Editing a minibinder against a DUF3293 domain protein

The target is a DUF3293 domain-containing protein from Verrucomicrobiales, and the sequence used here may be just one domain of it.

Target sequence: MKEEYHKTLFTIDLERTSFPNHFFIITAHNPFGEIVPDEKNDKNNTLLLEAIQASKWNHFPVTSQCEDHAEAGFGVKCSRVEAITLGKQFRQNAIYEICDDQVVLVDCQEIEADEMVAKWSELLAPTS

The binder is a helical minibinder of 84 residues.

Starting binder sequence: MFSQRQRLEIFEAMLEARVREMAENPEEYAREGKFRQQKRLVEASEKYFARFTDVSPEDRGLYERVRGLQAELVAVFERIRAAR

Structure prediction before any mutation:
Amino acid sequence: MKEEYHKTLFTIDLERTSFPNHFFIITAHNPFGEIVPDEKNDKNNTLLLEAIQASKWNHFPVTSQCEDHAEAGFGVKCSRVEAITLGKQFRQNAIYEICDDQVVLVDCQEIEADEMVAKWSELLAPTS
Amino acid sequence: MFSQRQRLEIFEAMLEARVREMAENPEEYAREGKFRQQKRLVEASEKYFARFTDVSPEDRGLYERVRGLQAELVAVFERIRAAR
Repeated sequence: MKEEYHKTLFTIDLERTSFPNHFFIITAHNPFGEIVPDEKNDKNNTLLLEAIQASKWNHFPVTSQCEDHAEAGFGVKCSRVEAITLGKQFRQNAIYEICDDQVVLVDCQEIEADEMVAKWSELLAPTS
Repeated sequence: MFSQRQRLEIFEAMLEARVREMAENPEEYAREGKFRQQKRLVEASEKYFARFTDVSPEDRGLYERVRGLQAELVAVFERIRAAR
């Protein structure tokens, strides 16, 4: 898997929301890792949000930051199967699974084994 | 929604882990990608705590410990930066 997944920091506005002990981080930005215009990223994320809302899953905004690139996305409380289905639907190579203090990178094509990335406490950053 | 105390406890754990990792692995965190990642973390934490107000009396000790850890994070980061 790409080294960028290991360099990511996540921000959640803890003043406005909370996170459960098990959830997934999913974005619809940059399908298959291809850079696309911001308008397309926003449209894709709107569609993702609508799918999450239609299923009535608990969710909250999460921003993923890697070097000079940020991707808006969502923390979603759903099953692993449901999360992988969303990742495939929105053409993502991988999604993150947070279980207690562990962050695991999950391959949406279900070819590569799960990869332990880090502890959640090591990747969470304050909202500025 | 987390309480103020819960948020401080989360930040205490985050900062303690990061300070330890950077202090124990300075060469790893001097590498370009890891270094820029930590720079963003340091900057975000400085901005966040600059806006942090209205700490209740019962949480003041925890707040001071968190601020101490944030200062340690900056110090470790600067030591790594100077050694690059």

The site takes in scattered target residues from E3 to F19, the segment from Q65 to D68, and the C-terminal stretch from S121 to S128, much of it loop. All structures and binding effects here are model predictions, and experiments might show something different.

Each variant is compared with the reference, the best design up to that point. The first reference is the starting binder, which the model cannot place on the target with confidence.

What does R18E do in the binder's first helix? Predicted affinity decreases. The edit turns a positive charge negative, but neither design has a reliable pose, so no contact can be blamed. R18 stays.

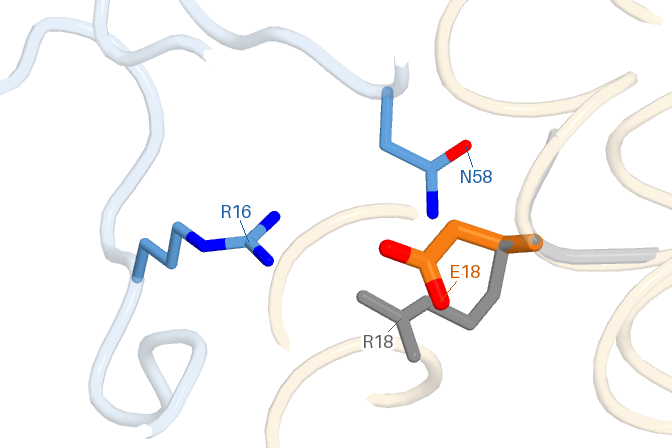
R18E near target R16 and N58, with the old binder laid onto the new pose, the old side chain in gray, the new one in orange and target residues in blue. Each close-up shows one of several predicted models, with close polar atoms joined by dashes; the description keeps to bonds found in a majority of the models.

How does F11P, in the same helix, fare? The variant is predicted to bind worse. Its placement remains uncertain, though swapping a large aromatic group for proline may both remove nonpolar surface and disturb the helix. F11 is kept.

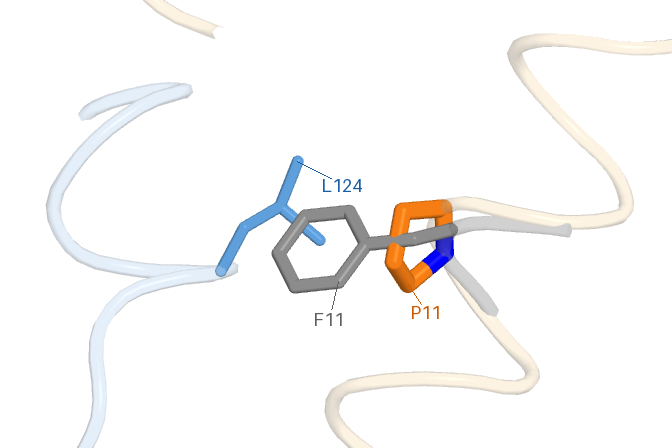
F11P near target L124, with the old binder laid onto the new pose.

What about F2R, in the binder's N-terminal loop? This edit is predicted to be harmful. A hydrophobic ring gives way to a flexible, charged side chain, but without a dependable pose the cause is unknown. The edit is dropped.

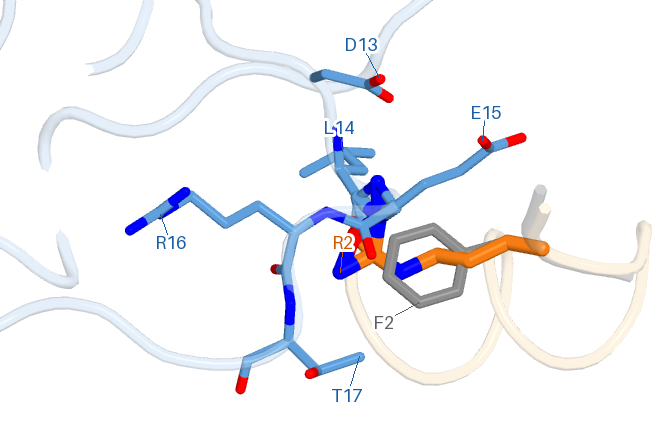
F2R near target D13 to T17, with the old binder laid onto the new pose.

Does R36Y, in the third helix, change anything? The modelled interaction gets weaker. Tyrosine removes a positive charge, and the binder still has no settled position from which to read an explanation. The starting binder remains the reference.

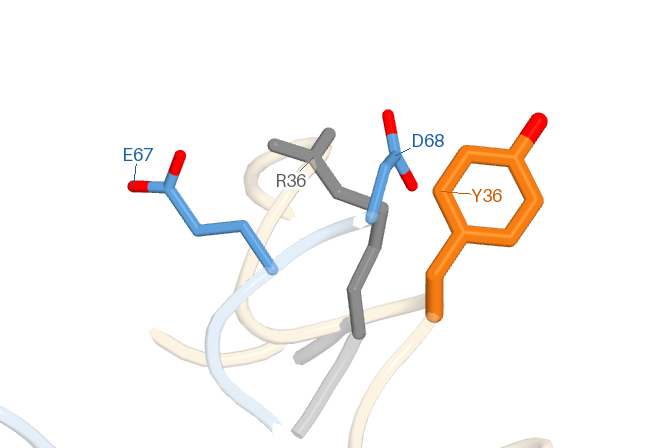
R36Y with target E67 and D68.

What happens with E21K in the first helix? Predicted affinity increases. Where the reference has no trustworthy pose, the variant places K21 against target E122, forming a salt bridge. A glutamate in that spot would face its own charge, so the reversal plausibly turns repulsion into attraction. E21K is carried forward.

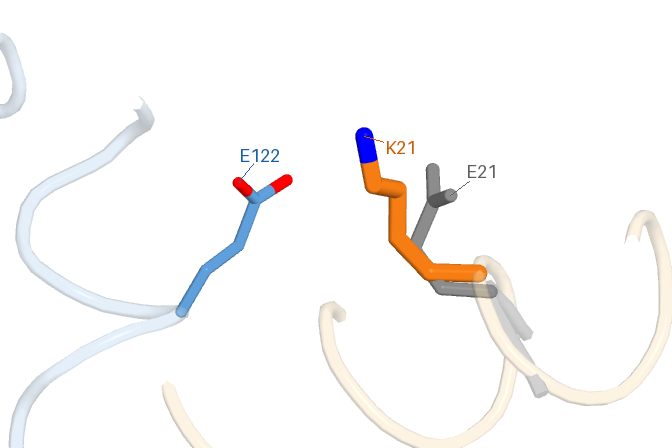
E21K with target E122.

How does the binder respond to R7T, near the start of that helix? It is predicted to bind far worse. R7 rests against target L14 and E15 and forms a salt bridge with E15, whereas the threonine variant can no longer be placed confidently. Threonine is short and neutral, and probably cannot replace either the reach or the charge. R7 stays.

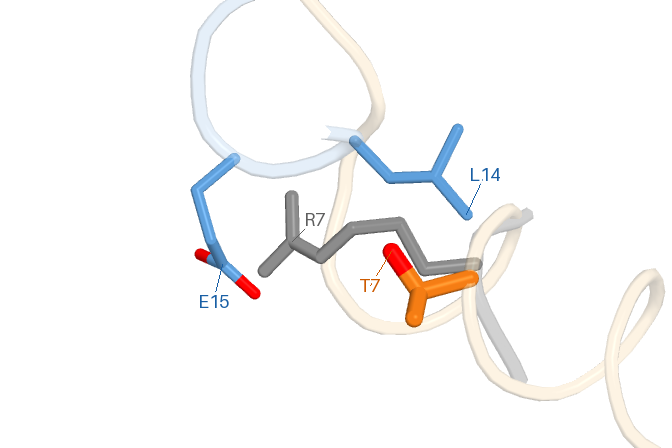
R7T near target L14 and E15, with the variant laid onto the earlier design's pose.

What comes of R51K in the third helix? The modelled interaction gets stronger. R51 only grazes target T127 and S128, and K51 makes no lasting contact. Elsewhere, binder F11 loses its packing on target L14, and binder Y48 its hydrogen bond to target E15. These changes do not account for the gain, but the variant becomes the reference.

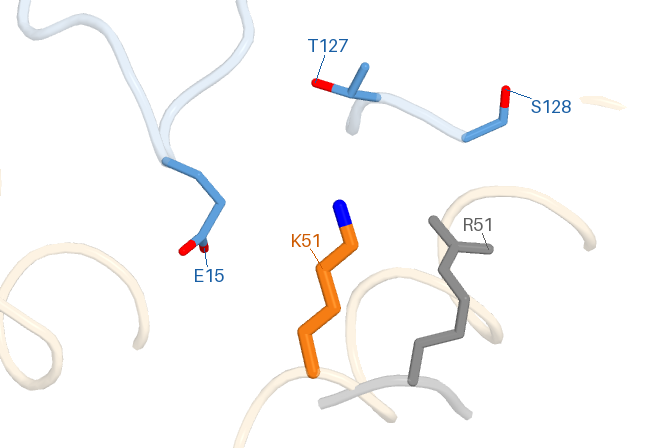
R51K with target E15, T127 and S128.

What is the effect of A13R in the first helix? Predicted affinity decreases. Both side chains merely brush target S121, so the larger one adds little there. New contacts appear elsewhere, including a salt bridge from binder R36 to target E67, which leaves the decline unexplained. A13 is retained.

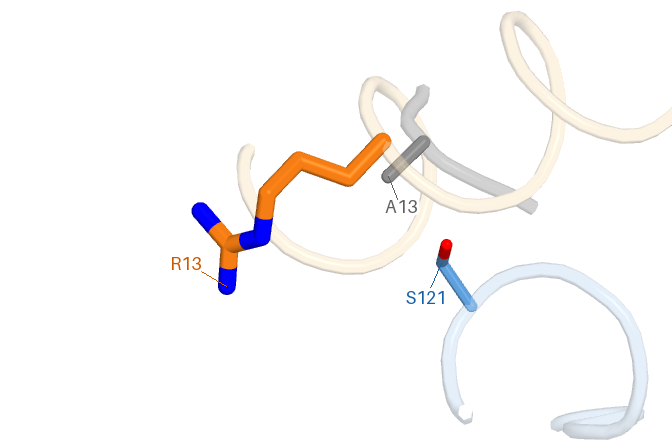
A13R with target S121.

How does K34F play out in the third helix? The variant is predicted to bind far better. K34 lies against target K7, while F34 packs on both K7 and E67. A nonpolar ring can cover the carbon portions of these charged side chains, and it probably also helps to remove a positive charge beside K7.

The interface shifts as well. Binder M1 settles on target E15 and R16, and binder F2 forms a backbone-to-backbone hydrogen bond with target L14. Meanwhile, binder M14 leaves target L124 and P126, and binder R18 loses a hydrogen bond to the backbone of target E122. K34F joins E21K and R51K in the reference.

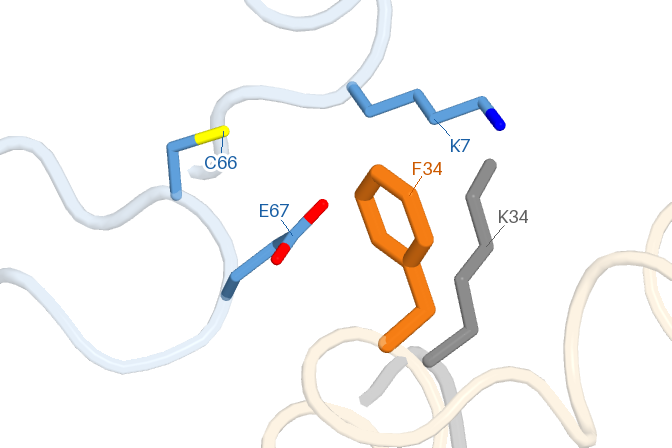
K34F with target K7, C66 and E67.

What does S45D do farther along the third helix? Predicted affinity decreases sharply. S45 lightly touches target P126, and D45 has no stable contact. Some packing is gained elsewhere, but binder I10 loses target L124, and binder F2 and F11 lose contacts with target L14. A charged carboxylate may be poorly suited beside the nonpolar proline ring. S45 stays.

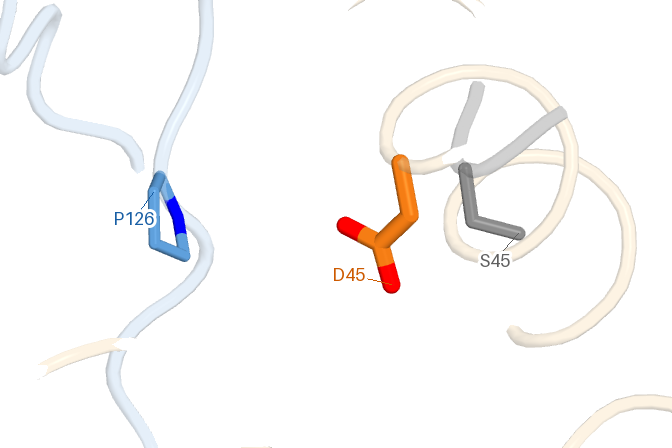
S45D with target P126.

And D59N, in the fourth helix? It is predicted to be very harmful. Neither residue makes steady contact with the target, yet the variant loses the M1 contact with target E15, the F2 backbone bond and the I10 contact with target L124, while gaining others. Removing the charge may act through the binder's own structure, but nothing local explains the result. D59 is kept.

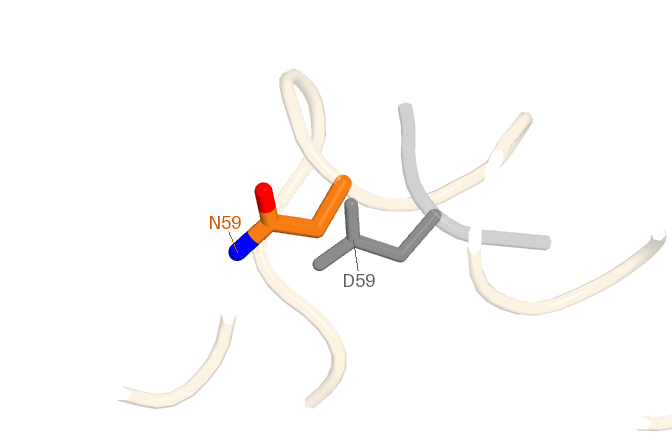
D59N, with no target residue close enough to be drawn.

Does I10L make a difference in the first helix? The edit is predicted to be harmless, with binding about the same. I10 packs on target L14 and L124, while L10 only skims those two and S121. New contacts elsewhere, a backbone bond from binder M1 to target T17 and a salt bridge from binder R31 to target E3, may offset the looser fit. The reference keeps I10.

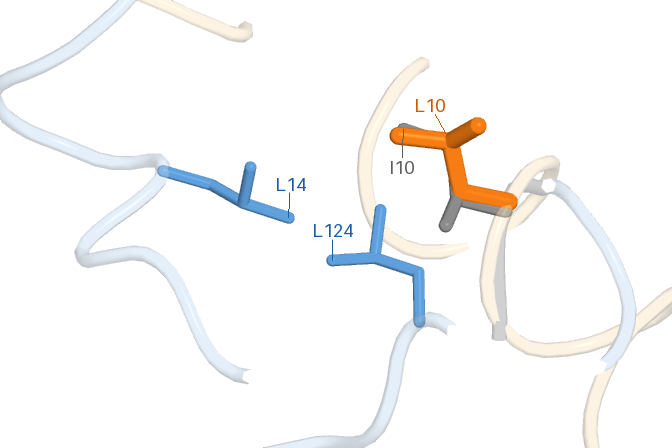
I10L with target L14 and L124.

What follows from Q37R in the third helix? The modelled interaction gets much weaker. Q37 hydrogen-bonds to the backbone of target K7 and Q65 and packs on L9 and E67. R37 bonds to the backbone of target H6 instead and packs on K7 and L9, giving up the Q65 and E67 side. Glutamine's amide can both donate and accept hydrogen bonds, and seems to bridge the two segments in a way the longer arginine cannot. Q37 stays.

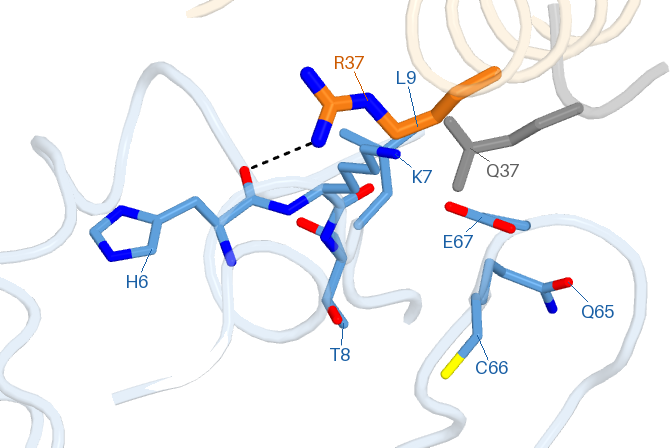
Q37R with target H6 to L9 and Q65 to E67.

How about G68A in the fourth helix? Predicted affinity is essentially unchanged. Alanine generally suits a helix better than glycine, but neither holds a contact with the target here. The edit is not adopted.

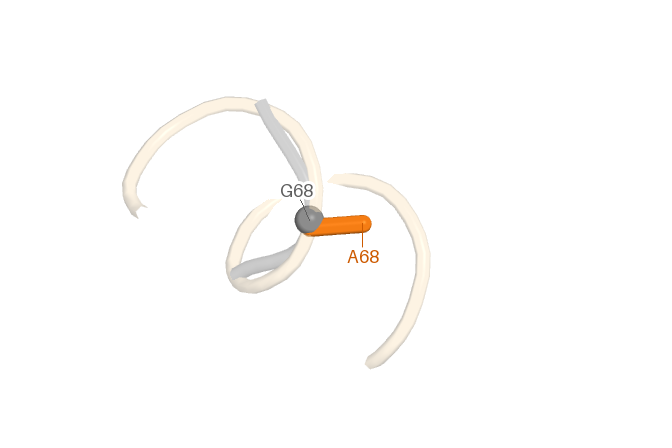
G68A, with no target residue near enough to be shown.

What does M14N do in the middle of the first helix? The variant is predicted to bind much worse. M14 packs on target A125, whereas N14 hydrogen-bonds to the backbone of target E122 and L124. Polar groups must shed water to form such bonds, so the exchange probably fails to repay the loss of hydrophobic packing. M14 is retained.

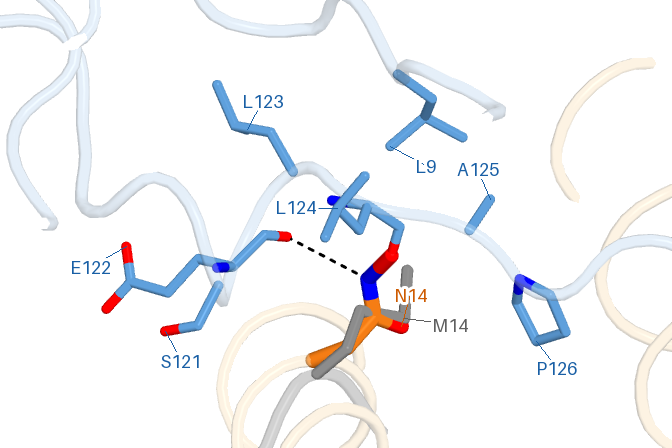
M14N with target L9 and S121 to P126.

What happens with R31D, in the loop before the third helix? Predicted affinity decreases steeply. R31 sits near the like charge of target K7, and D31 forms a salt bridge with it, which looks favorable locally. However, despite some new contacts elsewhere, binder M1 loses target E15, and binder F2 and I10 lose contacts with target L14. That rearrangement may outweigh the new charge pair. R31 stays.

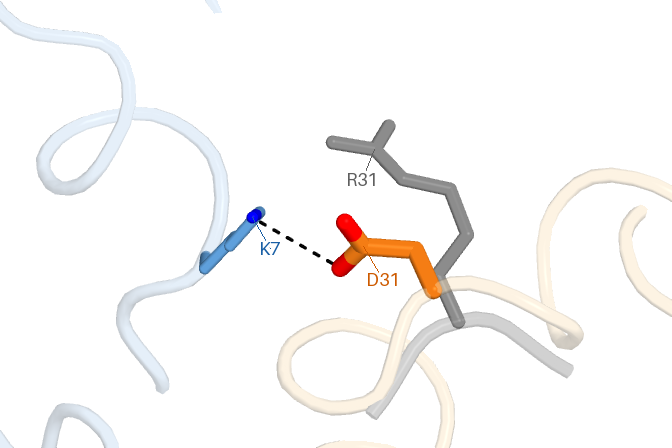
R31D near target K7, with the old binder laid onto the new pose.

How does F34H fare in the third helix? The modelled interaction gets far weaker. H34 still packs on target K7 and E67, and adds a hydrogen bond to E67. Elsewhere, some contacts form, but the M1 contact with target E15, the F2 backbone bond and the I10 contact with target L124 disappear. Taken with the lysine result, this suggests the position needs a nonpolar ring more than a polar partner. F34 is kept.

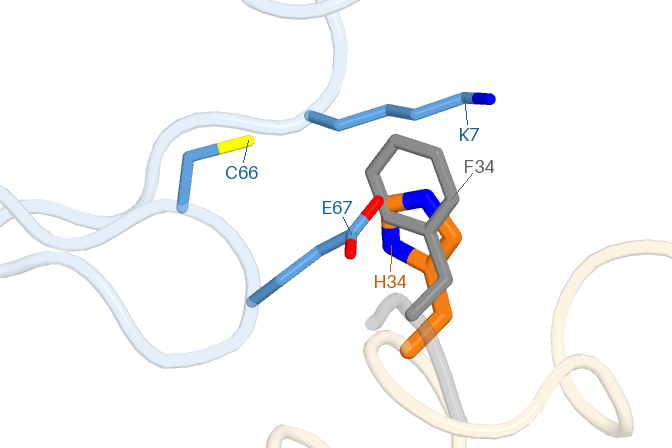
F34H with target K7, C66 and E67.

The best design overall carries E21K, K34F and R51K. It is predicted to bind far better than the starting binder, and its interface is modelled with confidence.

Final binder sequence: MFSQRQRLEIFEAMLEARVRKMAENPEEYAREGFFRQQKRLVEASEKYFAKFTDVSPEDRGLYERVRGLQAELVAVFERIRAAR

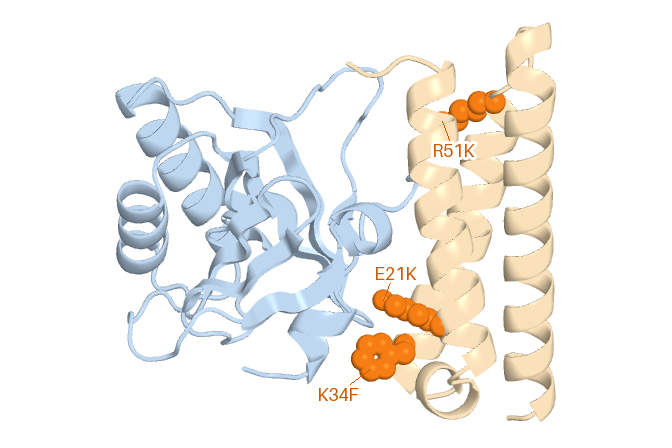
The whole final complex, with the target in pale blue, the binder in pale orange and the side chains that differ from the start as orange spheres.

What, then, does this target want from a binder? The predictions favor a hydrophobic face on the first helix, with binder I10, F11 and M14 covering target L14 and L124 to P126. Leucine is tolerated at position 10. Positive side chains flank this face, R7 pairing with target E15 and K21 with target E122. At the N-terminus, binder F2 packs on target L14 and F19 and bonds to the L14 backbone, a bond missing from several variants with much lower predicted affinity.

On the third helix, the predictions favor phenylalanine at 34 against target K7 and E67, and glutamine at 37 linking two stretches of target backbone. Binder R36 and R40 pair with target D68, while L41 and Y48 pack on target P126, though R40, L41 and Y48 are untested by edits. Lysine is preferred to arginine at 51 for reasons the contacts do not reveal.

The predictions argue against making the hydrophobic positions polar, shortening R7, enlarging A13 or Q37 to arginine, placing aspartate at 31 or 45, and neutralizing D59, even though it lies outside the interface. An added hydrogen bond or salt bridge is a poor guide by itself, since M14N, R31D and F34H each gain such a contact and are all predicted to bind far worse.